# Side-chain swaps in a nanobody designed against RusA

The starting design is a 126-residue nanobody directed at the crossover junction endodeoxyribonuclease RusA. All structures and binding effects described here are inferred by computation, and none has been measured.

Target sequence: MITLVLPFPPSMNTYWRNLNGRTLLSAKGRRYKSEVIAAVYEQLKKKPKPITDNVAVKVEFYPPNNIRRDMDNYFKALFDSLTTAGVWVDDSQIKRIESDWLNDNKGMVLISICEKAA

Starting nanobody: EVQLLESGGGLVQAGDSLRLSCAASGRDSSLYSMGWFRQAPGKEREFVAAISGYNGRTYYADSVKGRFTISRDNAKNTVYLQMNSLKPEDTAIYYCAAILSVNPDLLRSVDAYDYWGQGTQVTVSS

Co-folded model of the target and the binder:
Amino acid sequence: MITLVLPFPPSMNTYWRNLNGRTLLSAKGRRYKSEVIAAVYEQLKKKPKPITDNVAVKVEFYPPNNIRRDMDNYFKALFDSLTTAGVWVDDSQIKRIESDWLNDNKGMVLISICEKAA
Amino acid sequence: EVQLLESGGGLVQAGDSLRLSCAASGRDSSLYSMGWFRQAPGKEREFVAAISGYNGRTYYADSVKGRFTISRDNAKNTVYLQMNSLKPEDTAIYYCAAILSVNPDLLRSVDAYDYWGQGTQVTVSS
Repeated sequence: MITLVLPFPPSMNTYWRNLNGRTLLSAKGRRYKSEVIAAVYEQLKKKPKPITDNVAVKVEFYPPNNIRRDMDNYFKALFDSLTTAGVWVDDSQIKRIESDWLNDNKGMVLISICEKAA
Repeated sequence: EVQLLESGGGLVQAGDSLRLSCAASGRDSSLYSMGWFRQAPGKEREFVAAISGYNGRTYYADSVKGRFTISRDNAKNTVYLQMNSLKPEDTAIYYCAAILSVNPDLLRSVDAYDYWGQGTQVTVSS
């Protein structure tokens, strides 16, 4: 089991942008992805070896403030950034998600990742 | 729940060195950022140094920069404060504290920390 502390992700609506019919990573999305890559390296103390088996994840969201947010808007940026950081090979490996929304203005997420291999 | 146990305090002369230790235990304690704070008699608790569990960066109060070094041994789950060139104004109770955060401003804030040790006395005579 791997547990990571990461910055609170941008919403799906701000992670991507559309320019001339193309979907591109926004400036906020690039910053978030870079922060996640660095945090993964620091917290695992080495370049990660991607998990190749199916995984279950538990995500605890700690929003930075009390503005109304829809939880489902925040998974894609988080999971895409972890894929790029090399924690797993592809988002399709995620077979179970357990999630909580915690009204503690820390501005972070805590994610636990378990392999589901037989 | 994180438990913290400080050690290494004592009485020393001005100019001496001393190393404080903080042993951390509890679930996911290695993810916590760790801070050292101090409180002199009749004064409020003040920030000394912190090391981030999120990105490994270190932070220091201006009054201790260049003299104090915070470090972490993840194998022992222990944080150290190496205090060199000690001065009488460094006399205080030193507290270890833990916070789960990615925000460096919170690492400097007494009020933000979730778990605290009991403190260890450092006395620097002239």

Residues are numbered sequentially along each chain, without an antibody numbering scheme. All three of the nanobody's binding loops reach the target. In CDR1, Leu31 rests on the target's strand residues Thr3 and Val5. In CDR2, Tyr54 lies between that strand and a helix carrying Ala39 and Gln43. In CDR3, Leu100 and Val102 cover a nonpolar patch around the target's Met108, while Asp114 pairs with the target's Lys106.

Each round makes one swap in the running best, which is initially the starting design.

## 1. Leu100 to Ile

The binder's Leu100, in CDR3, packs against the target's Val5, Met108 and Leu110. Per the model, swapping it for Ile probably does not alter affinity appreciably, and Leu stays. Ile keeps the Val5 and Met108 contacts but loses Leu110. A similarly sized hydrophobic side chain seems adequate here, even without that last contact.

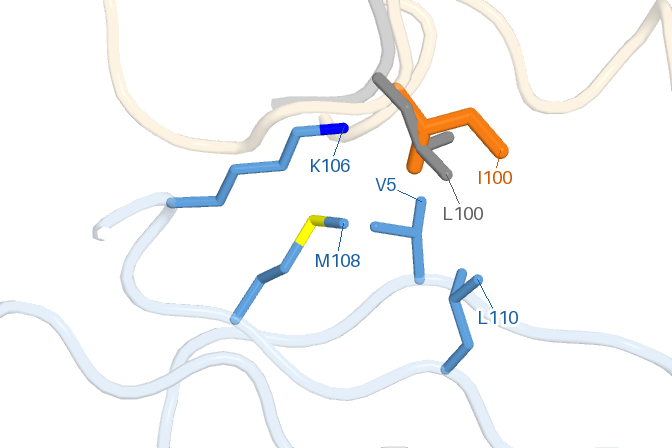
Leu100 to Ile beside Val5, Lys106, Met108 and Leu110, with the old side chain gray, the new one orange and target residues blue. These views use one predicted model apiece and draw its polar contacts as dashes; the text follows the consensus of the predictions, so the two can differ.

## 2. Val102 to Asp

The binder's Val102, also in CDR3, sits against the target's Pro7 and Met108. Compared with the running best, Asp produces far looser predicted binding and is discarded. The variant cannot be placed reliably on the target. A carboxylate on this nonpolar surface would probably give up water without gaining a charged partner.

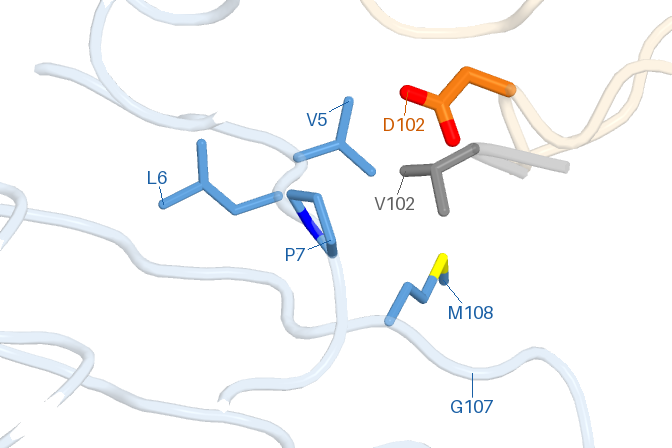
Val102 to Asp, overlaid on the earlier design's pose, with the target's Val5, Leu6, Pro7, Gly107 and Met108.

## 3. Gly53 to Leu

Gly53, in the binder's CDR2, only grazes the target's Val5 and Gln43. The Leu variant shows greatly reduced binding in the prediction, so Gly stays. No dependable binding arrangement emerges. Leucine's branched, wholly nonpolar side chain may fit poorly near Gln43, but the contacts do not establish a cause.

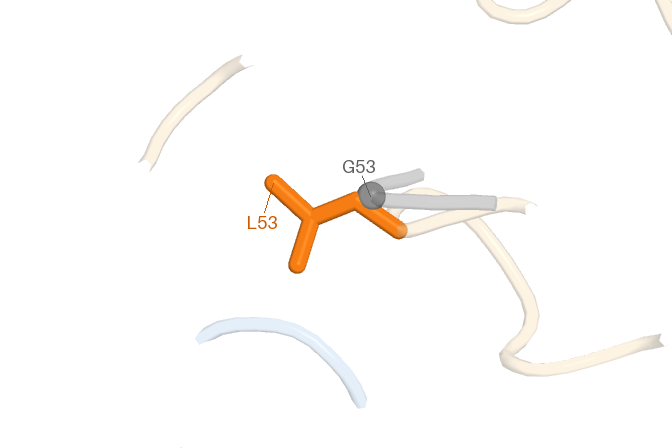
Gly53 to Leu, with no target residue near enough to be drawn.

## 4. Tyr54 to Thr

The binder's Tyr54 packs against the target's Val5, Pro7 and Ala39, and its backbone hydrogen-bonds to Gln43. The Thr variant is expected to lose a great deal of affinity and is dropped. Its position on the target is uncertain. Threonine is probably too short to bridge strand and helix as the aromatic ring does.

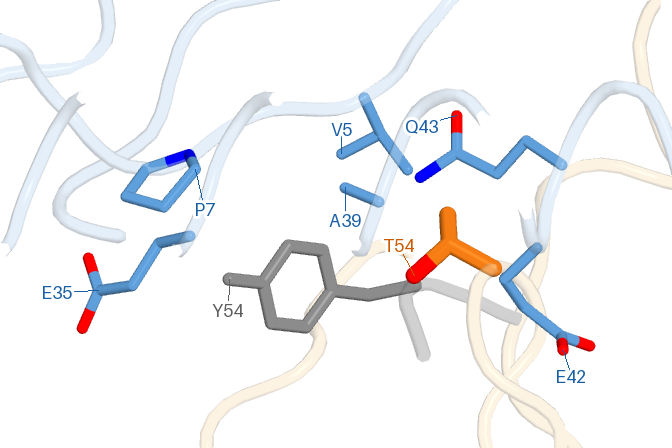
Tyr54 to Thr, overlaid on the earlier design's pose, with the target's Val5, Pro7, Glu35, Ala39, Glu42 and Gln43.

## 5. Gly56 to Arg

Gly56, in the binder's CDR2, makes marginal contact with Glu42 on the target's helix. With Arg in its place, the modelled interaction is severely undermined, and Gly is retained. No trustworthy complex results, although Arg could in principle pair with Glu42. The loop may need a backbone conformation that glycine adopts most easily.

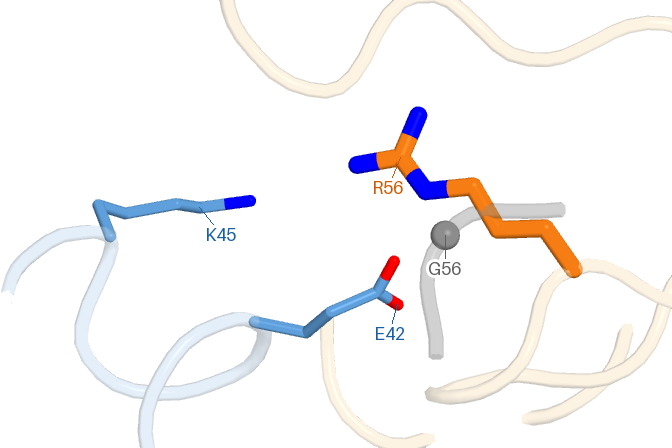
Gly56 to Arg near the target's Glu42 and Lys45.

## 6. Gly53 to Trp

This round returns to the binder's Gly53, at the fringe of the target's Val5 and Gln43. Once Trp is introduced, the predicted interaction weakens sharply, and the swap is rejected. The model finds no convincing placement. The double ring may be too bulky for the space between strand and helix.

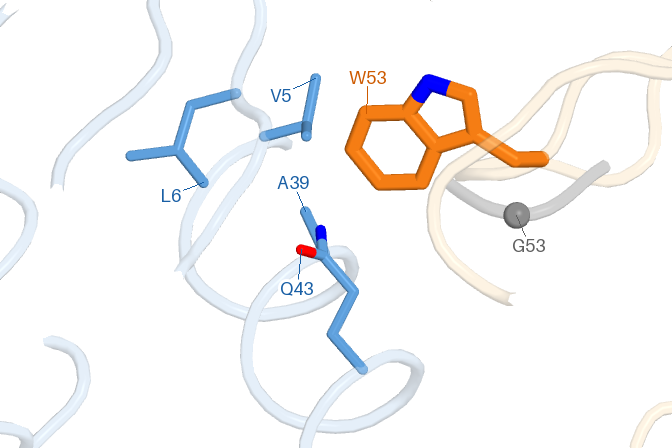
Gly53 to Trp with the target's Val5, Leu6, Ala39 and Gln43.

## 7. Gly56 to Asp

The binder's Gly56, just within reach of the target's Glu42, now becomes Asp. Per the model, this probably lowers affinity greatly, so Gly stays. The bound arrangement is again unresolved. Repulsion from Glu42 could contribute, but because Arg also fares badly, a need for glycine's flexibility or small size better explains both results.

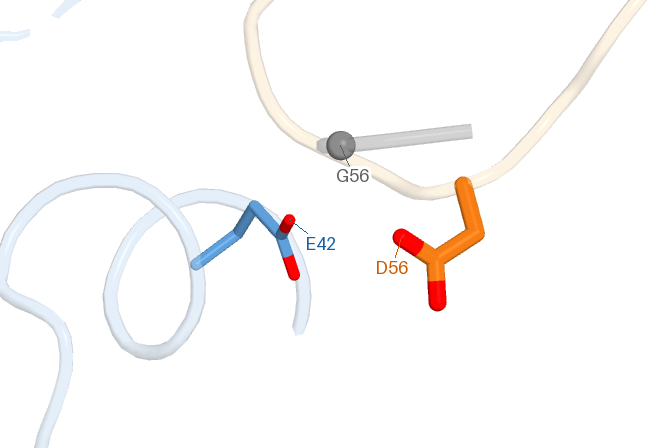
Gly56 to Asp beside the target's Glu42.

## 8. Ser101 to Ala

Ser101, in the binder's CDR3, brushes the target's Met108. Compared with the running best, Ala produces tighter predicted binding, and this variant becomes the new running best. Ala touches Met108 just as lightly, so its contacts do not explain the gain. Removing a hydroxyl may suit the nonpolar surroundings or help the loop settle.

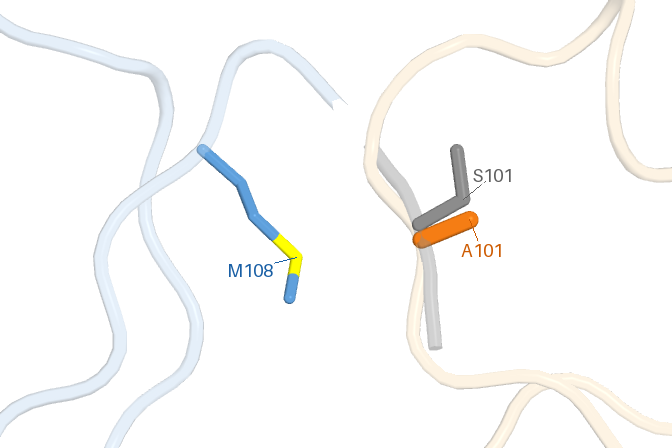
Ser101 to Ala beside the target's Met108.

## 9. Tyr54 to Phe

The binder's Tyr54 still lies on the target's Val5, Pro7 and Ala39, with a backbone hydrogen bond to Gln43. The Phe variant shows essentially unchanged predicted binding, and Tyr is kept. Phe preserves all of these contacts. The ring appears to do the packing, with little help from the hydroxyl.

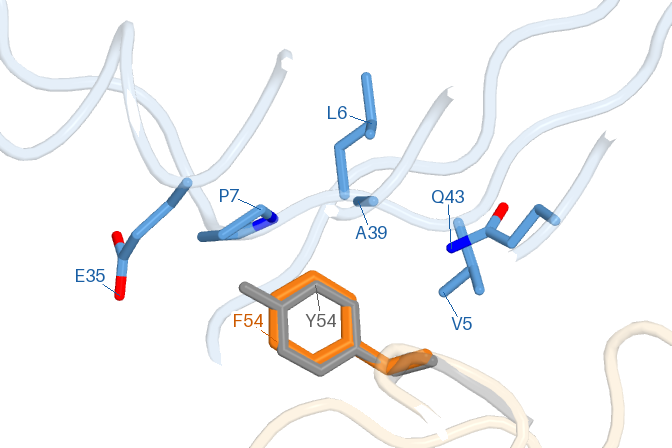
Tyr54 to Phe with the target's Val5, Leu6, Pro7, Glu35, Ala39 and Gln43.

## 10. Leu100 to Trp

In the running best, the binder's Leu100 contacts the target's Val5, Met108 and Leu110, and its backbone now hydrogen-bonds to the target's Lys106. The Trp variant is expected to lose much of its affinity and is set aside. It has no well-defined position on the target. A site that accepts Leu and Ile probably lacks room for a large, rigid ring.

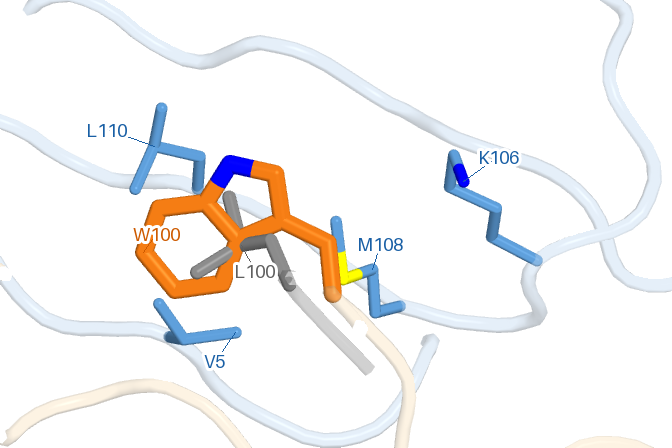
Leu100 to Trp with the target's Val5, Lys106, Met108 and Leu110.

## 11. Ala101 to Glu

The binder's Ala101 makes only light contact with the target's Met108. With Glu there, the computed interaction is undermined, and Ala remains. Glu skims Val5 as well as Met108, but neither offsets its charge. Together with the Ser result, this suggests a preference for a small, nonpolar residue.

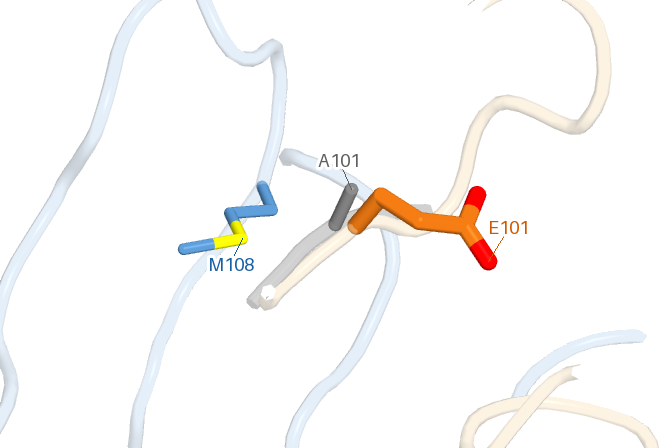
Ala101 to Glu beside the target's Met108.

## 12. Gly53 to His

The binder's Gly53 still makes only glancing contact with the target's Val5 and Gln43. Once His is introduced, the predicted interaction strengthens, and the variant becomes the running best, carrying Ala101 with it.

His packs against both Val5 and Gln43. Elsewhere, the binder's Asp28 loses its packing on Thr3, and its Tyr54 and Leu100 lose theirs on Val5, which suggests a shift in how the nanobody sits. Since Leu and Trp fare badly here, added bulk alone cannot account for the gain. A compact, flat, polar ring may suit a gap bordered by both a nonpolar side chain and an amide.

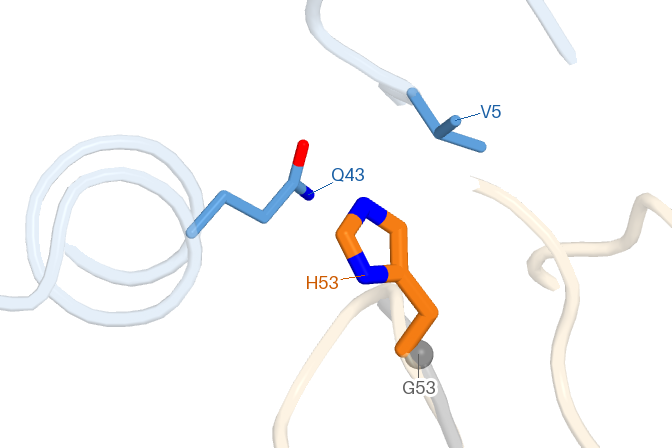
Gly53 to His with the target's Val5 and Gln43.

## 13. Asp114 to Trp

Asp114, in the binder's CDR3, forms a salt bridge with Lys106 in a target loop. Per the model, Trp probably lowers affinity substantially, so Asp stays. The variant cannot be positioned with confidence. Trp removes the negative charge and adds bulk, and either change could be responsible.

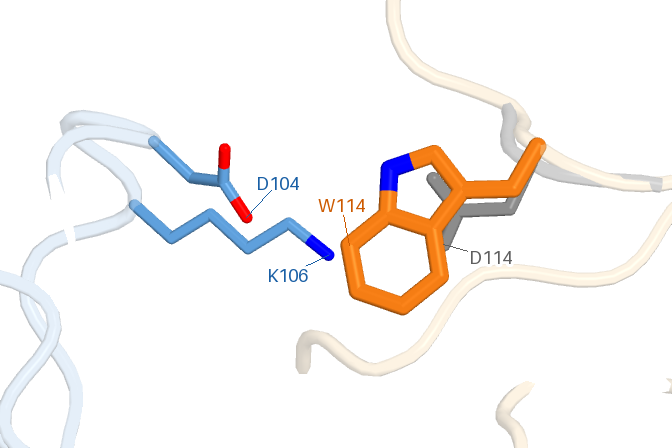
Asp114 to Trp, overlaid on the earlier design's pose, with the target's Asp104 and Lys106.

## 14. Tyr54 to Asn

The binder's Tyr54 now rests on the target's Leu6, Pro7 and Ala39, keeping its backbone hydrogen bond to Gln43. Compared with the running best, Asn produces much looser predicted binding and is not adopted. No reliable complex is obtained. Like Thr, Asn is small and polar, and it probably cannot cover the surface that Tyr and Phe do.

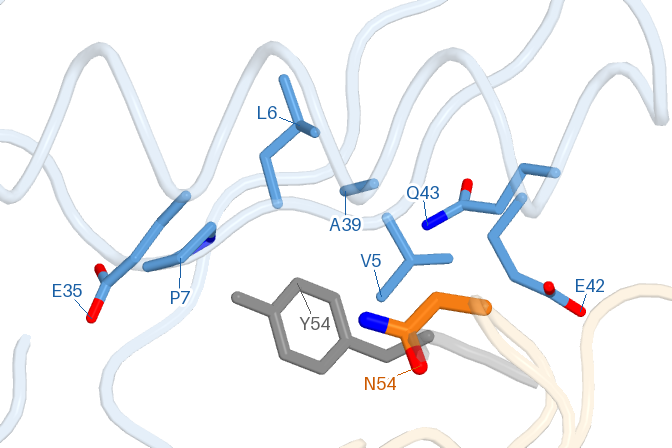
Tyr54 to Asn, overlaid on the earlier design's pose, with the target's Val5, Leu6, Pro7, Glu35, Ala39, Glu42 and Gln43.

## 15. Val102 to Lys

The binder's Val102 is now nestled among the target's Val5, Leu6, Pro7 and Met108. The Lys variant shows greatly reduced binding in the model, and Val is retained. Its placement is uncertain, as with Asp. This hydrophobic patch appears to disfavor a charge of either sign, and lysine's length may add crowding.

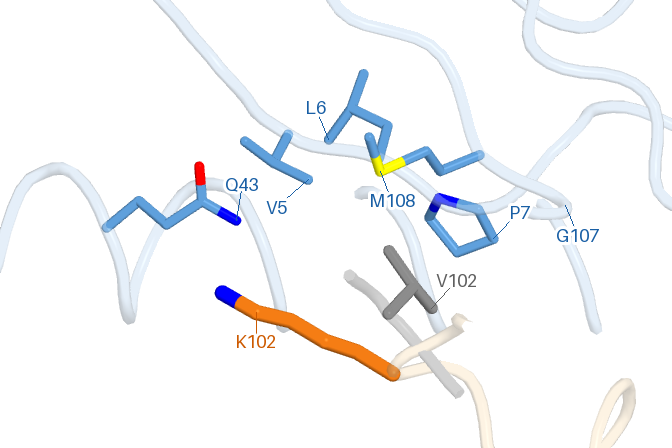
Val102 to Lys with the target's Val5, Leu6, Pro7, Gln43, Gly107 and Met108.

## 16. Asp114 to Glu

The binder's Asp114 remains paired with the target's Lys106. The Glu variant is expected to gain affinity and becomes the running best. The salt bridge persists, so the contacts alone do not explain the improvement. The extra methylene may let the carboxylate meet the lysine with less strain.

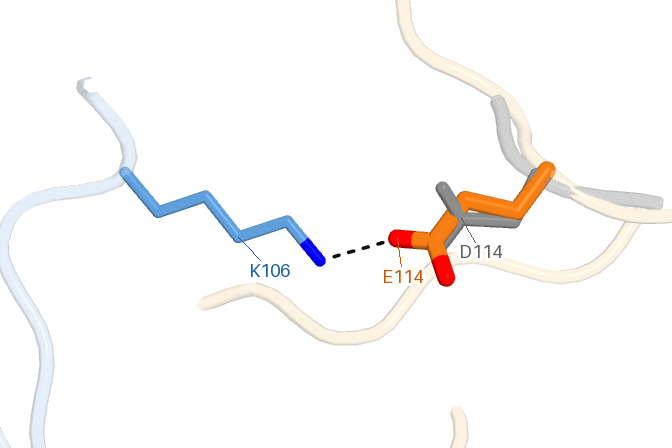
Asp114 to Glu beside the target's Lys106.

## The final design

The best design overall combines Gly53 to His, Ser101 to Ala and Asp114 to Glu. It is predicted to bind far better than the starting nanobody, and its interface is modelled with confidence.

Final nanobody: EVQLLESGGGLVQAGDSLRLSCAASGRDSSLYSMGWFRQAPGKEREFVAAISHYNGRTYYADSVKGRFTISRDNAKNTVYLQMNSLKPEDTAIYYCAAILAVNPDLLRSVDAYEYWGQGTQVTVSS

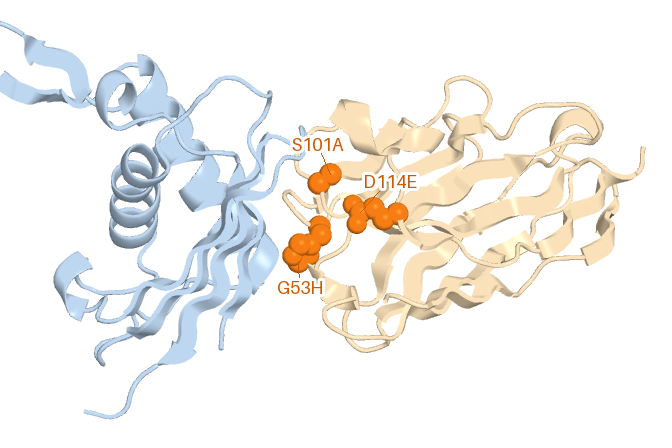
The final complex, with the target pale blue, the binder pale orange and the side chains that differ from the start shown as orange spheres.

## What the target wants from a binder

The predictions favor close-fitting nonpolar cover for the target's strands. Binder position 102 suits a compact hydrophobic residue such as Val, which meets Val5, Leu6, Pro7 and Met108. Position 100 accepts Leu or Ile against Met108, and position 101 does best with Ala.

Between strand and helix, the predictions favor His at binder position 53, against Val5 and Gln43. Position 54 calls for an aromatic ring, Tyr or Phe, over Pro7 and Ala39, with its backbone bonded to Gln43. Position 56 is best left as Gly.

The target's Lys106 favors an acidic partner at binder position 114, with Glu ahead of Asp. That lysine also hydrogen-bonds to the backbone of the binder's Leu100 and packs against the binder's Leu106. Both Leu106 and the binder's Leu31, which rests on Thr3, remain untested.

The predictions argue against charged residues at binder positions 56 and 102, Glu at 101, small polar residues at 54, Leu at 53, and Trp at 53, 100 or 114.